# An antibody Fv against a Streptomycetaceae anti-sigma factor antagonist

The starting design is an antibody Fv that sits on its target, an anti-sigma factor antagonist from Streptomycetaceae, using both chains. The heavy chain (HC) covers two helix ends and their adjoining loops, while the light chain (LC) lies against neighboring strands and loops.

Target sequence: MRRKTVTGLRVTHRPGPDGSRVVEVTGEADLDTAPELARALREALGGRPAPRTLVVDCSRLGFCSSSGLNELIKARRAAIEAGIAFRLGAPSGQVVRLLEVTGTDGVFEVVEPRR

Starting design: VH: EVQLVESGGGLVQPGGSLRLSCAASGFTLSKAVMNWVRQAPGKGLEWVGEIGPGFPPPTTHYAESVKGRFTISRDDSKNSLYLQMNSLKTEDTAVYYCARQKLEKNPSGRSAPTFDPWGQGTTVTVSS VL: DIVMTQTPLSLSVTPGQPASISCKSSQSLLDSYGDTYLNWVLQKPGQSPQRLIYEVSNRASGVPDRFSGSGSGTDFTLKISRVEAEDVGVYYCMQMGDTTTFGQGTKLEIK

Structure prediction before any mutation:
């Protein structure tokens, strides 16, 4: 009922430098918001022009659950299959800890977003 | 195992139209960034355009020399890529290749894009 | 667009001797993330292009170790330590940044 109107996550994307596309994620990625994260990542992957690199800017991502992580893993697999590099930018301490606890810290390429 | 096979080339008069096909096997074409590259006789390689992955309508991007005249599309049910060429000019005479954008992992573990595979090419001749 | 300039445009080499091909870009290929997407592509006579070197210096699968790539910024080099008859063809440098552009090509022939 009210779950469809939960606004705990905002995802936007834009062209970045050097053939990248930057996906900016703000708020919380959890079971309730994972469908919106999935939709936005899929949309960004097919964006114009086709990116060399998709960067998920996690600087405003305050919380990520296992559901949020699963969507990031799925998006990474789709990006690789497309020939597009997939990177996380500026993950918070909570996100870094999640990656470590789940054993996925070696899965993602991590970068600093440039200004 | 992973292959691209172009077809549909031929002789056409200036102002005419021609449709090239690129059949993919060993991977799902709609999930990859795909490219067209051409080579005029005795000349080097020139990028023509690209089509992104995902649901229709797919995104496309073209070189300035062909923008407005060429259209890239695909048919997911046939795992095939197309190049529709309209208002052809003599300078469009070339061998046309399709190529898949593919990531390779470097020794540091970071990914870098390549074109692999390339098709065998199909020849388009635009002449009176 | 980034212009890629190759020298020489033609090279004739005695079998067993080394060969070197230069590629210069009109602007630095070092991107915002510290990567340099500079590739080398070989087109053998009568064949389609095939990848040779990716990201400056990494040999593609199946490429003999006599091929090596180096460089940074705007200046890049492909070297063949000992040219063999099967190495004849046209070598292209290729950049994959915001756009994709190729050098003019360097034709390698055997003396």
């Amino acid at each position: 009922m009210r779950r469809k109107t939960v606004t705990g996550l905002r995802v936007t994307h834009r062209p970045g430098p050097d053939g990248s596309r930057v996906v900016e994620v703000t708020g919380e990625a959890d079971l309730d918001t994972a469908p919106e994260l999935a939709r936005a990542l899929r949309e960004a992957l097919g964006g114009r022009p086709a990116p060399r690199t998709l960067v998920v800017d996690c600087s405003r991502l305050g919380f990520c659950s296992s559901s949020g992580l699963n969507e990031l893993i799925k998006a990474r697999r789709a990006a690789i299959e497309a020939g597009i590099a997939f990177r996380l930018g500026a993950p918070s301490g909570q996100v870094v800890r999640l990656l470590e606890v789940t054993g996925t810290d070696g899965v993602f390429e991590v970068v600093e977003p440039r200004r | 195992e992973v292959q691209l096979v172009e077809s549909g080339g031929g002789l056409v008069q200036p102002g005419g139209s021609l449709r090239l096909s690129c059949a993919a096997s060993g991977f799902t074409l709609s999930k990859a960034v795909m490219n067209w590259v051409r080579q005029a006789p005795g000349k080097g390689l020139e990028w023509v355009g690209e089509i992104g992955p995902g649901f229709p309508p797919p995104t496309t991007h073209y070189a300035e020399s062909v923008k407005g005249r060429f259209t890239i599309s695909r048919d997911d049910s046939k795992n095939s890529l197309y190049l529709q060429m309209n208002s052809l000019k003599t300078e469009d005479t070339a061998v046309y290749y399709c190529a898949r954008q593919k990531l390779e992992k470097n020794p540091s573990g970071r990914s870098a894009p390549t074109f692999d595979p390339w098709g065998q090419g199909t020849t388009v001749t635009v002449s009176s | 667009d980034i212009v890629m300039t190759q020298t020489p445009l033609s090279l004739s080499v005695t079998p067993g001797q080394p060969a070197s091909i230069s590629c210069k870009s009109s602007q630095s290929l070092l991107d915002s993330y510290g990567d340099t997407y500079l590739n080398w592509v070989l087109q053998k006579p009568g064949q389609s292009p095939q990848r040779l070197i990716y990201e400056v210096s990494n040999r593609a699968s199946g490429v003999p170790d006599r091929f090596s790539g180096s460089g940074s910024g705007t200046d890049f080099t492909l070297k063949i330590s000992r040219v063999e008859a099967e190495d004849v063809g046209v070598y292209y440098c290729m950049q994959m940044g915001d756009t994709t552009t190729f050098g003019q090509g360097t034709k390698l022939e055997i003396k």

Numbering is sequential along each chain. Binder residues always carry HC or LC, and unprefixed residues belong to the target.

The chains meet at target Arg52, which forms a salt bridge with HC Glu50 and hydrogen bonds with both CDR3 loops. HC Val33 and HC Leu103 rest against Ile84, while CDR-L1 reaches Asp18 and Arg87. All structures and binding outcomes here are computed rather than measured.

## Around Arg52 and the helix end at Ala82

Step 1 is HC Pro113Leu, and the predicted hold on the target is far weaker than that of the start, our baseline. The proline only grazes Arg52 and Gly83. Leucine packs against Arg52, but HC Val33 and HC Glu50 lose contacts with Ala50, and LC Tyr37 loses its hydrogen bond to Arg87. Extra bulk or the loss of proline's rigidity may shift the surrounding loops.

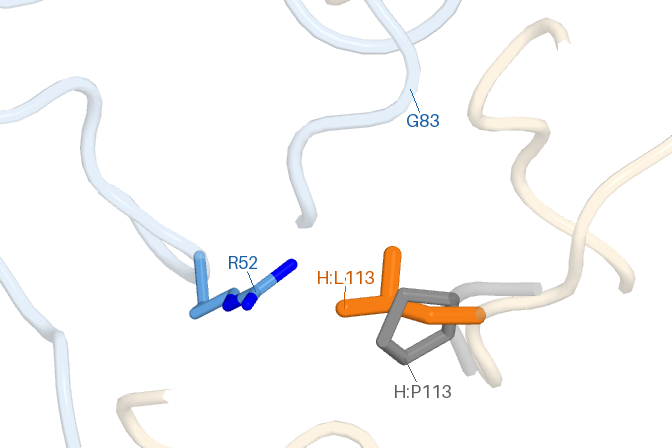
HC Pro113Leu beside target Arg52 and Gly83, with the old side chain gray, the new one orange and target residues blue. Each close-up shows one of several predicted models, with close polar atoms joined by dashes; some don't hold up in repeat predictions, and the text doesn't count them.

Step 2 combines HC Val33Phe, HC Phe55Asp and LC Met96Tyr, and is likely a major setback. In the baseline, these positions pack against Ala50 and Ile84, Arg42, and Arg52, respectively. The variant cannot be placed reliably, so its contacts are unknown. The larger rings could crowd the interface while aspartate removes a packing surface, but no single mutation can be blamed.

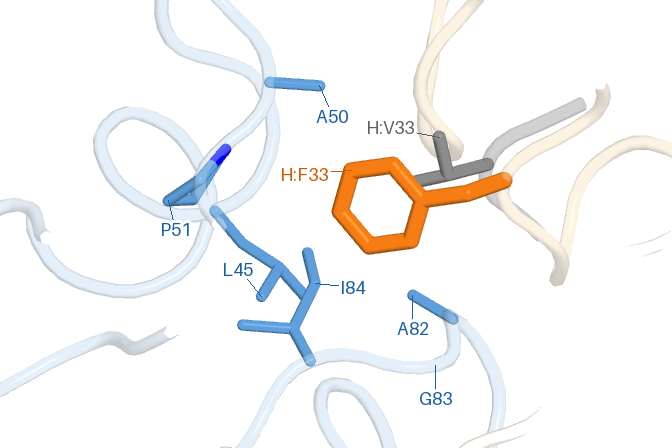
HC Val33Phe, laid onto the baseline pose, among target Leu45, Ala50, Pro51, Ala82, Gly83 and Ile84.

Step 3 evaluates HC Glu50Arg, HC Phe55Val and LC Tyr33His. This binder is predicted to bind much more weakly than the baseline, and it has no dependable pose. An arginine replacing Arg52's salt-bridge partner suggests charge repulsion. However, the other mutations shrink side chains that lie against Arg42 and against Ser20, Val55 and Val111, so they may contribute too.

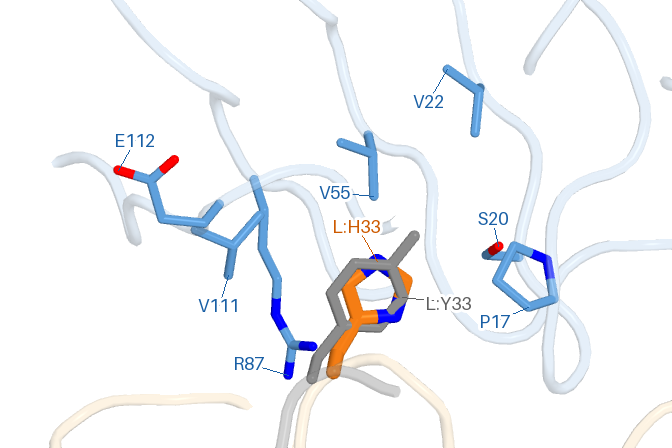
LC Tyr33His, laid onto the baseline pose, near target Ser20, Val22, Val55 and Val111.

In step 4, with HC Glu50Phe, HC Arg110Ile and LC Thr100Asn in place, the binder is expected to bind far worse. Again, no clear binding geometry emerges. The set removes the salt bridge to Arg52 and alters one of its hydrogen-bond partners, LC Thr100. Any relief from taking a positive charge away from Arg87 is apparently outweighed.

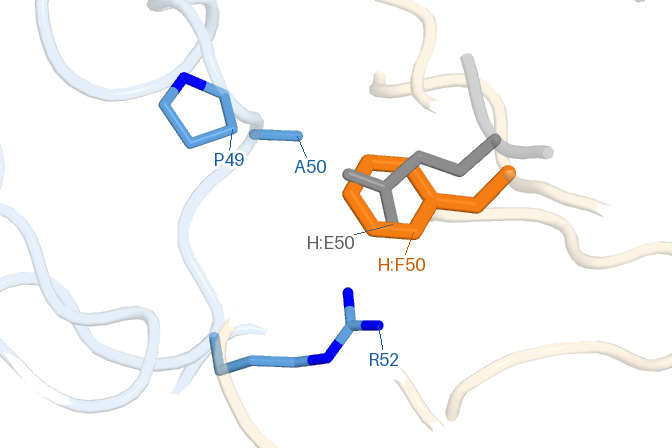
HC Glu50Phe with target Pro49, Ala50 and Arg52.

Step 5, HC Ala32Trp, is computed to be strongly unfavorable for binding. The alanine only brushes Glu81 and Ala82, and the variant's placement is uncertain. Both neighbors, HC Lys31 and HC Val33, form backbone hydrogen bonds with Ala82, so tryptophan may distort a loop that has to lie close. A residue with little contact does not necessarily have room to grow.

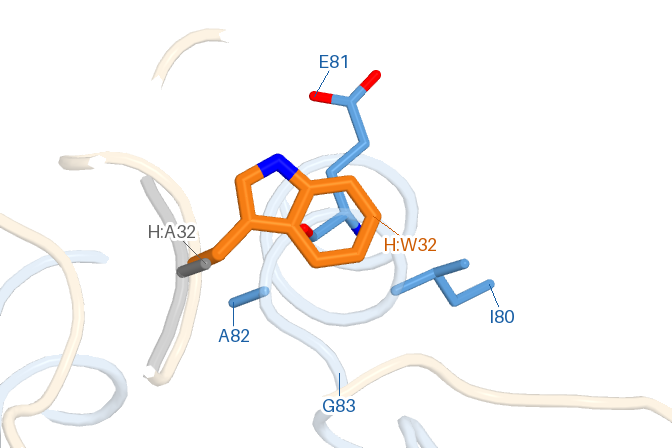
HC Ala32Trp beside target Ile80, Glu81, Ala82 and Gly83.

## The CDR-L1 aromatics and the CDR-H2 loop

Step 6 is LC Tyr33Phe, whose computed affinity is about level with the baseline. The ring keeps its packing against Val55 and Val111 but loses the hydrogen bond and packing with Ser20. Some HC contacts with Ala50 and Gly46 also drop out. The hydroxyl appears dispensable, and the start remains the baseline.

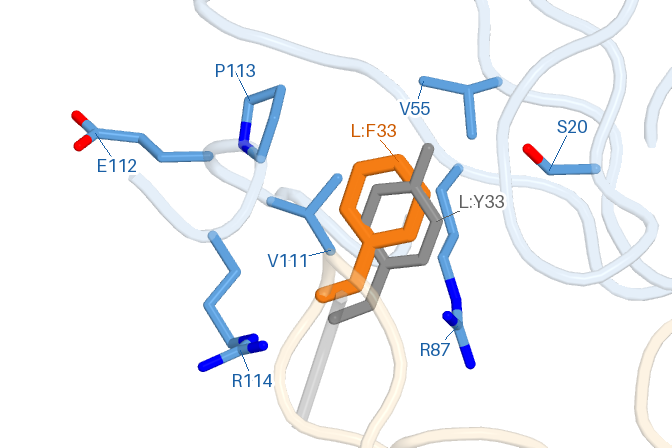
LC Tyr33Phe near target Ser20, Val55, Arg87 and Val111.

Step 7 is HC Pro56Val, and the modelled hold on the target is stronger. Neither residue makes steady contact with the target in this comparison, so the effect may be indirect, perhaps through a less constrained CDR-H2 backbone. Next door, HC Phe55 gains packing against Leu45, and HC Lys31 gains a salt bridge with Glu81, although LC Tyr33 lets go of Ser20. This variant becomes the baseline.

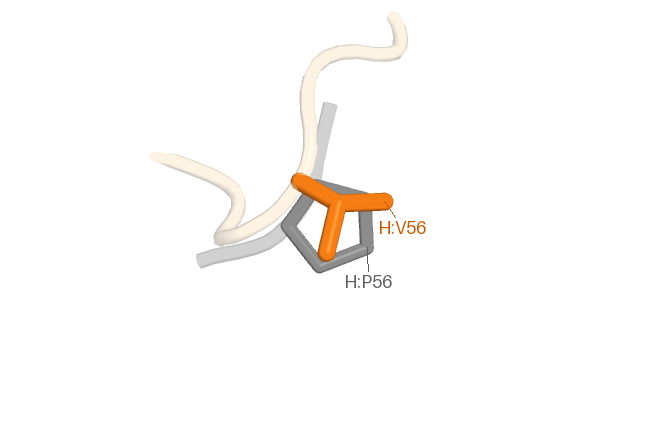
HC Pro56Val, with no target residue close enough to be drawn.

Step 8, LC Tyr37Phe, is likely an improvement. Tyrosine lies against Arg52 and hydrogen-bonds to Thr53 and Arg87. Phenylalanine gives up those bonds and packs against both Arg52 and Thr53. A hydroxyl has to shed water to enter an interface, and its bonds here may not repay that cost. The mutation is carried forward.

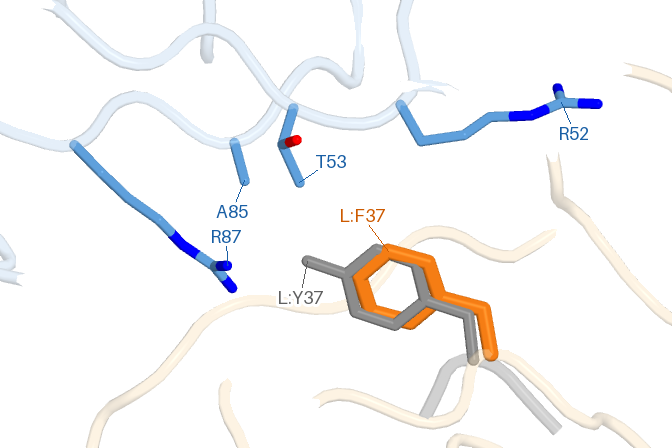
LC Tyr37Phe with target Arg52, Thr53, Ala85 and Arg87.

## The Asp18 loop and the nearby arginines

Step 9 tests HC Arg110Ser, LC Gly34Asp and LC Thr100Pro, and predicted binding is much weaker than the baseline's. The charges look sensible: serine removes a like charge near Arg87, and aspartate turns a glancing contact with Arg114 into a salt bridge. But proline replaces threonine's hydrogen bond to Arg52 with packing, HC Ser111 loses a bond to Glu109, and LC Asp98 loses its contacts with Asp18. Those losses, or backbone strain from removing a glycine and adding a proline, may dominate.

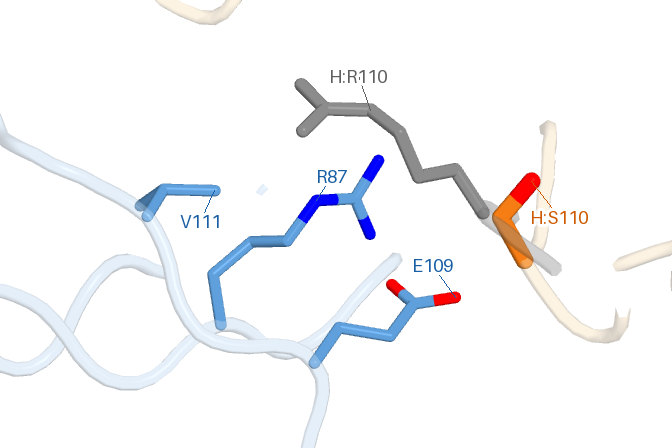
HC Arg110Ser near target Arg87, Glu109 and Val111.

In step 10, with LC Asp31Pro, LC Phe37Ile and LC Asp98Ser in place, the binder is expected to bind better. Both aspartates lie against Asp18 in the baseline, and LC Asp98 also bonds to the backbone of Asp18 and Gly19. Their replacements make only faint contact. Isoleucine keeps Arg52 but leaves Thr53, while HC Pro113 settles against Arg52 and the LC Tyr33 backbone bonds to Asp18. Less negative charge beside Asp18 is a plausible explanation, though this step cannot apportion credit. All three mutations join the baseline.

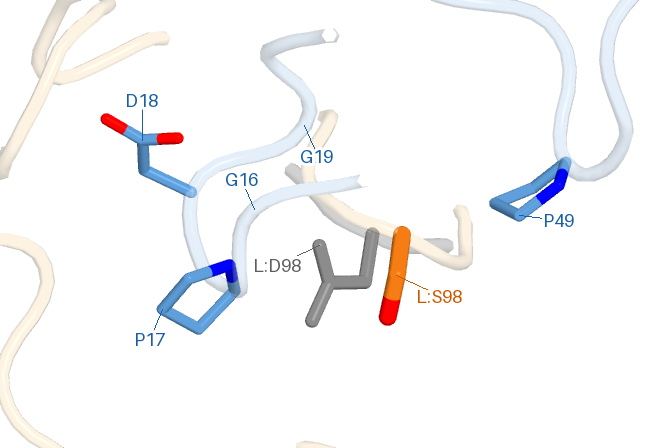
LC Asp98Ser beside target Gly16, Pro17, Asp18, Gly19 and Pro49.

Step 11, the reversion LC Ile37Phe, is predicted to be roughly neutral for binding. The ring keeps Arg52 and regains Thr53, while HC Pro113 loses its packing with Arg52 and LC Gly34 its backbone bond to Asp18. Either hydrophobic residue seems to serve, so isoleucine alone is unlikely to explain step 10. The baseline keeps it.

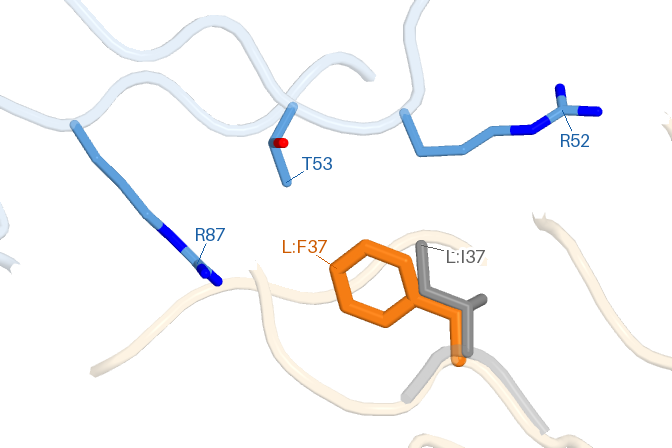
LC Ile37Phe with target Arg52, Thr53 and Arg87.

## Glu81 and the packing around Arg52

Step 12 combines HC Lys31Asn, HC Pro113His and LC Met96Phe, and computed affinity declines relative to the baseline. Asparagine trades the Glu81 salt bridge for a hydrogen bond. Histidine and phenylalanine keep the packing at Arg52 and add backbone-mediated bonds to it, but HC contacts with Arg48, Ala50 and Pro51 are lost. The cost may come from the missing charge pair, from larger rings displacing that loop, or from both.

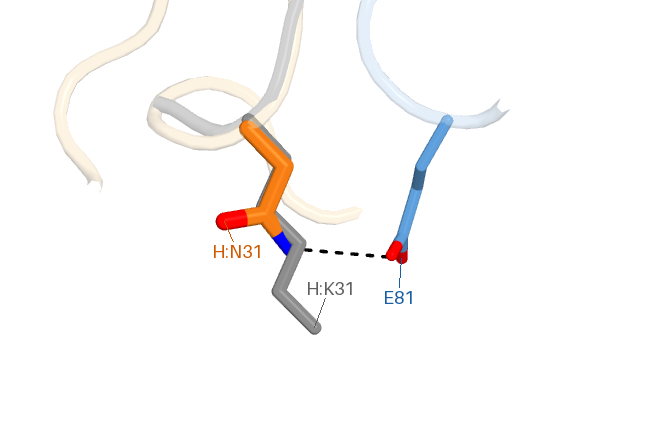
HC Lys31Asn beside target Glu81.

## The tip of CDR-L1

Step 13 brings HC Arg110Gly, LC Ser32Asp and LC Tyr33Asp, and the predicted hold is weaker. Glycine removes the like charge near Arg87 but may loosen CDR-H3. LC Asp32 lacks the serine's backbone bonds to Asp18 and Arg114. LC Asp33 gains a salt bridge with Arg114, yet gives up the tyrosine's bond to Arg14 and its packing with Val22. New acids near Asp18 could also be repelled, which would fit step 10.

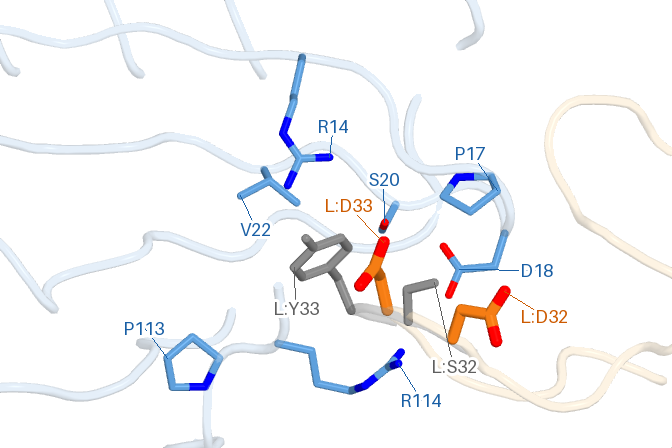
LC Tyr33Asp and LC Ser32Asp near target Arg14, Asp18, Val22 and Arg114.

Step 14, the reversion LC Pro31Asp, is likely a wash. Aspartate rests against Asp18, which proline only skims. CDR-L1 gains packing with Val111, Glu112 and Arg114 but loses backbone bonds to Asp18. An acid is therefore tolerated here, and proline stays in the baseline. Together with step 11, this points toward LC Asp98Ser as the useful part of step 10, though that mutation is never tested alone.

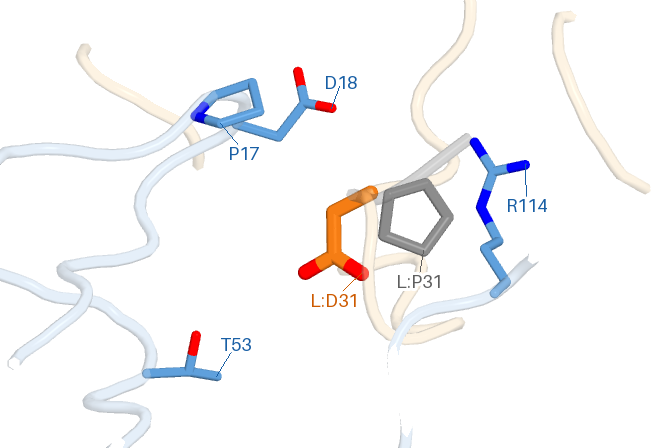
LC Pro31Asp with target Pro17, Asp18, Thr53 and Arg114.

Step 15 tries LC Tyr33Phe on the current baseline, and its modelled affinity is about on par. Phenylalanine loses the hydrogen bond to Arg14, keeps Val22 and the backbone bond to Asp18, and adds packing against Val55 and Arg114. As in step 6, the hydroxyl seems to matter little. The baseline keeps tyrosine.

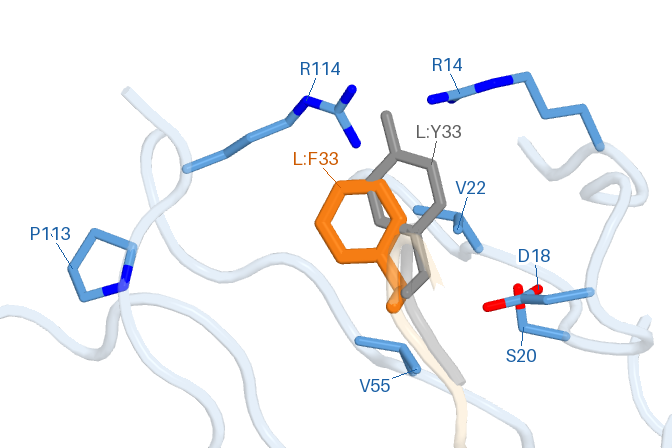
LC Tyr33Phe among target Arg14, Asp18, Val22, Val55 and Arg114.

## The whole interface

The best design is the step 10 variant, which differs from the start by HC Pro56Val, LC Asp31Pro, LC Tyr37Ile and LC Asp98Ser. It is predicted to bind far better than the start, with a confidently modelled interface in which HC Val56 now touches Arg42.

Final design: VH: EVQLVESGGGLVQPGGSLRLSCAASGFTLSKAVMNWVRQAPGKGLEWVGEIGPGFVPPTTHYAESVKGRFTISRDDSKNSLYLQMNSLKTEDTAVYYCARQKLEKNPSGRSAPTFDPWGQGTTVTVSS VL: DIVMTQTPLSLSVTPGQPASISCKSSQSLLPSYGDTILNWVLQKPGQSPQRLIYEVSNRASGVPDRFSGSGSGTDFTLKISRVEAEDVGVYYCMQMGSTTTFGQGTKLEIK

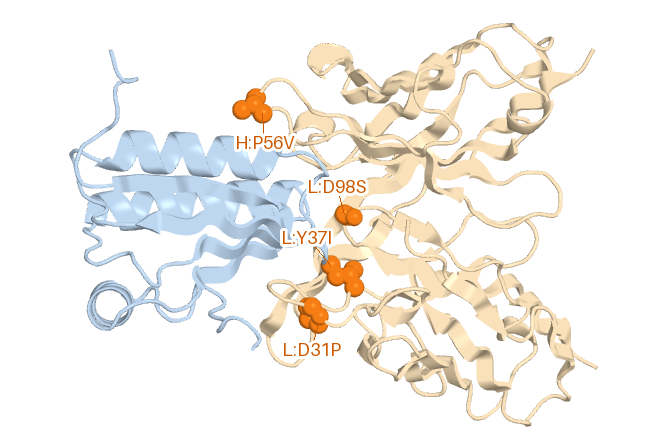
The final complex, with the target pale blue, the binder pale orange and side chains that differ from the start as orange spheres.

The predictions favor a binder built around Arg52, with an acid at HC 50, a hydrogen-bonding glutamine at HC 101, and nonpolar packing from HC Pro113, LC Met96 and LC 37. At LC 37, phenylalanine is preferred to tyrosine, and isoleucine does about as well as phenylalanine.

At the helix end, the favored designs keep HC Ala32 and HC Val33 small, HC Lys31 paired with Glu81, and HC Leu103 against Ile80 and Ile84. Valine is preferred to proline at HC 56. On the LC side, tyrosine or phenylalanine suits position 33, proline or aspartate suits 31, and a small neutral residue probably suits 98.

The predictions argue most directly against tryptophan at HC 32 and leucine at HC 113. On the less certain evidence of combined mutations, they also disfavor replacing HC Glu50, crowding Arg52 with larger rings, and placing acids at LC 32 to 34.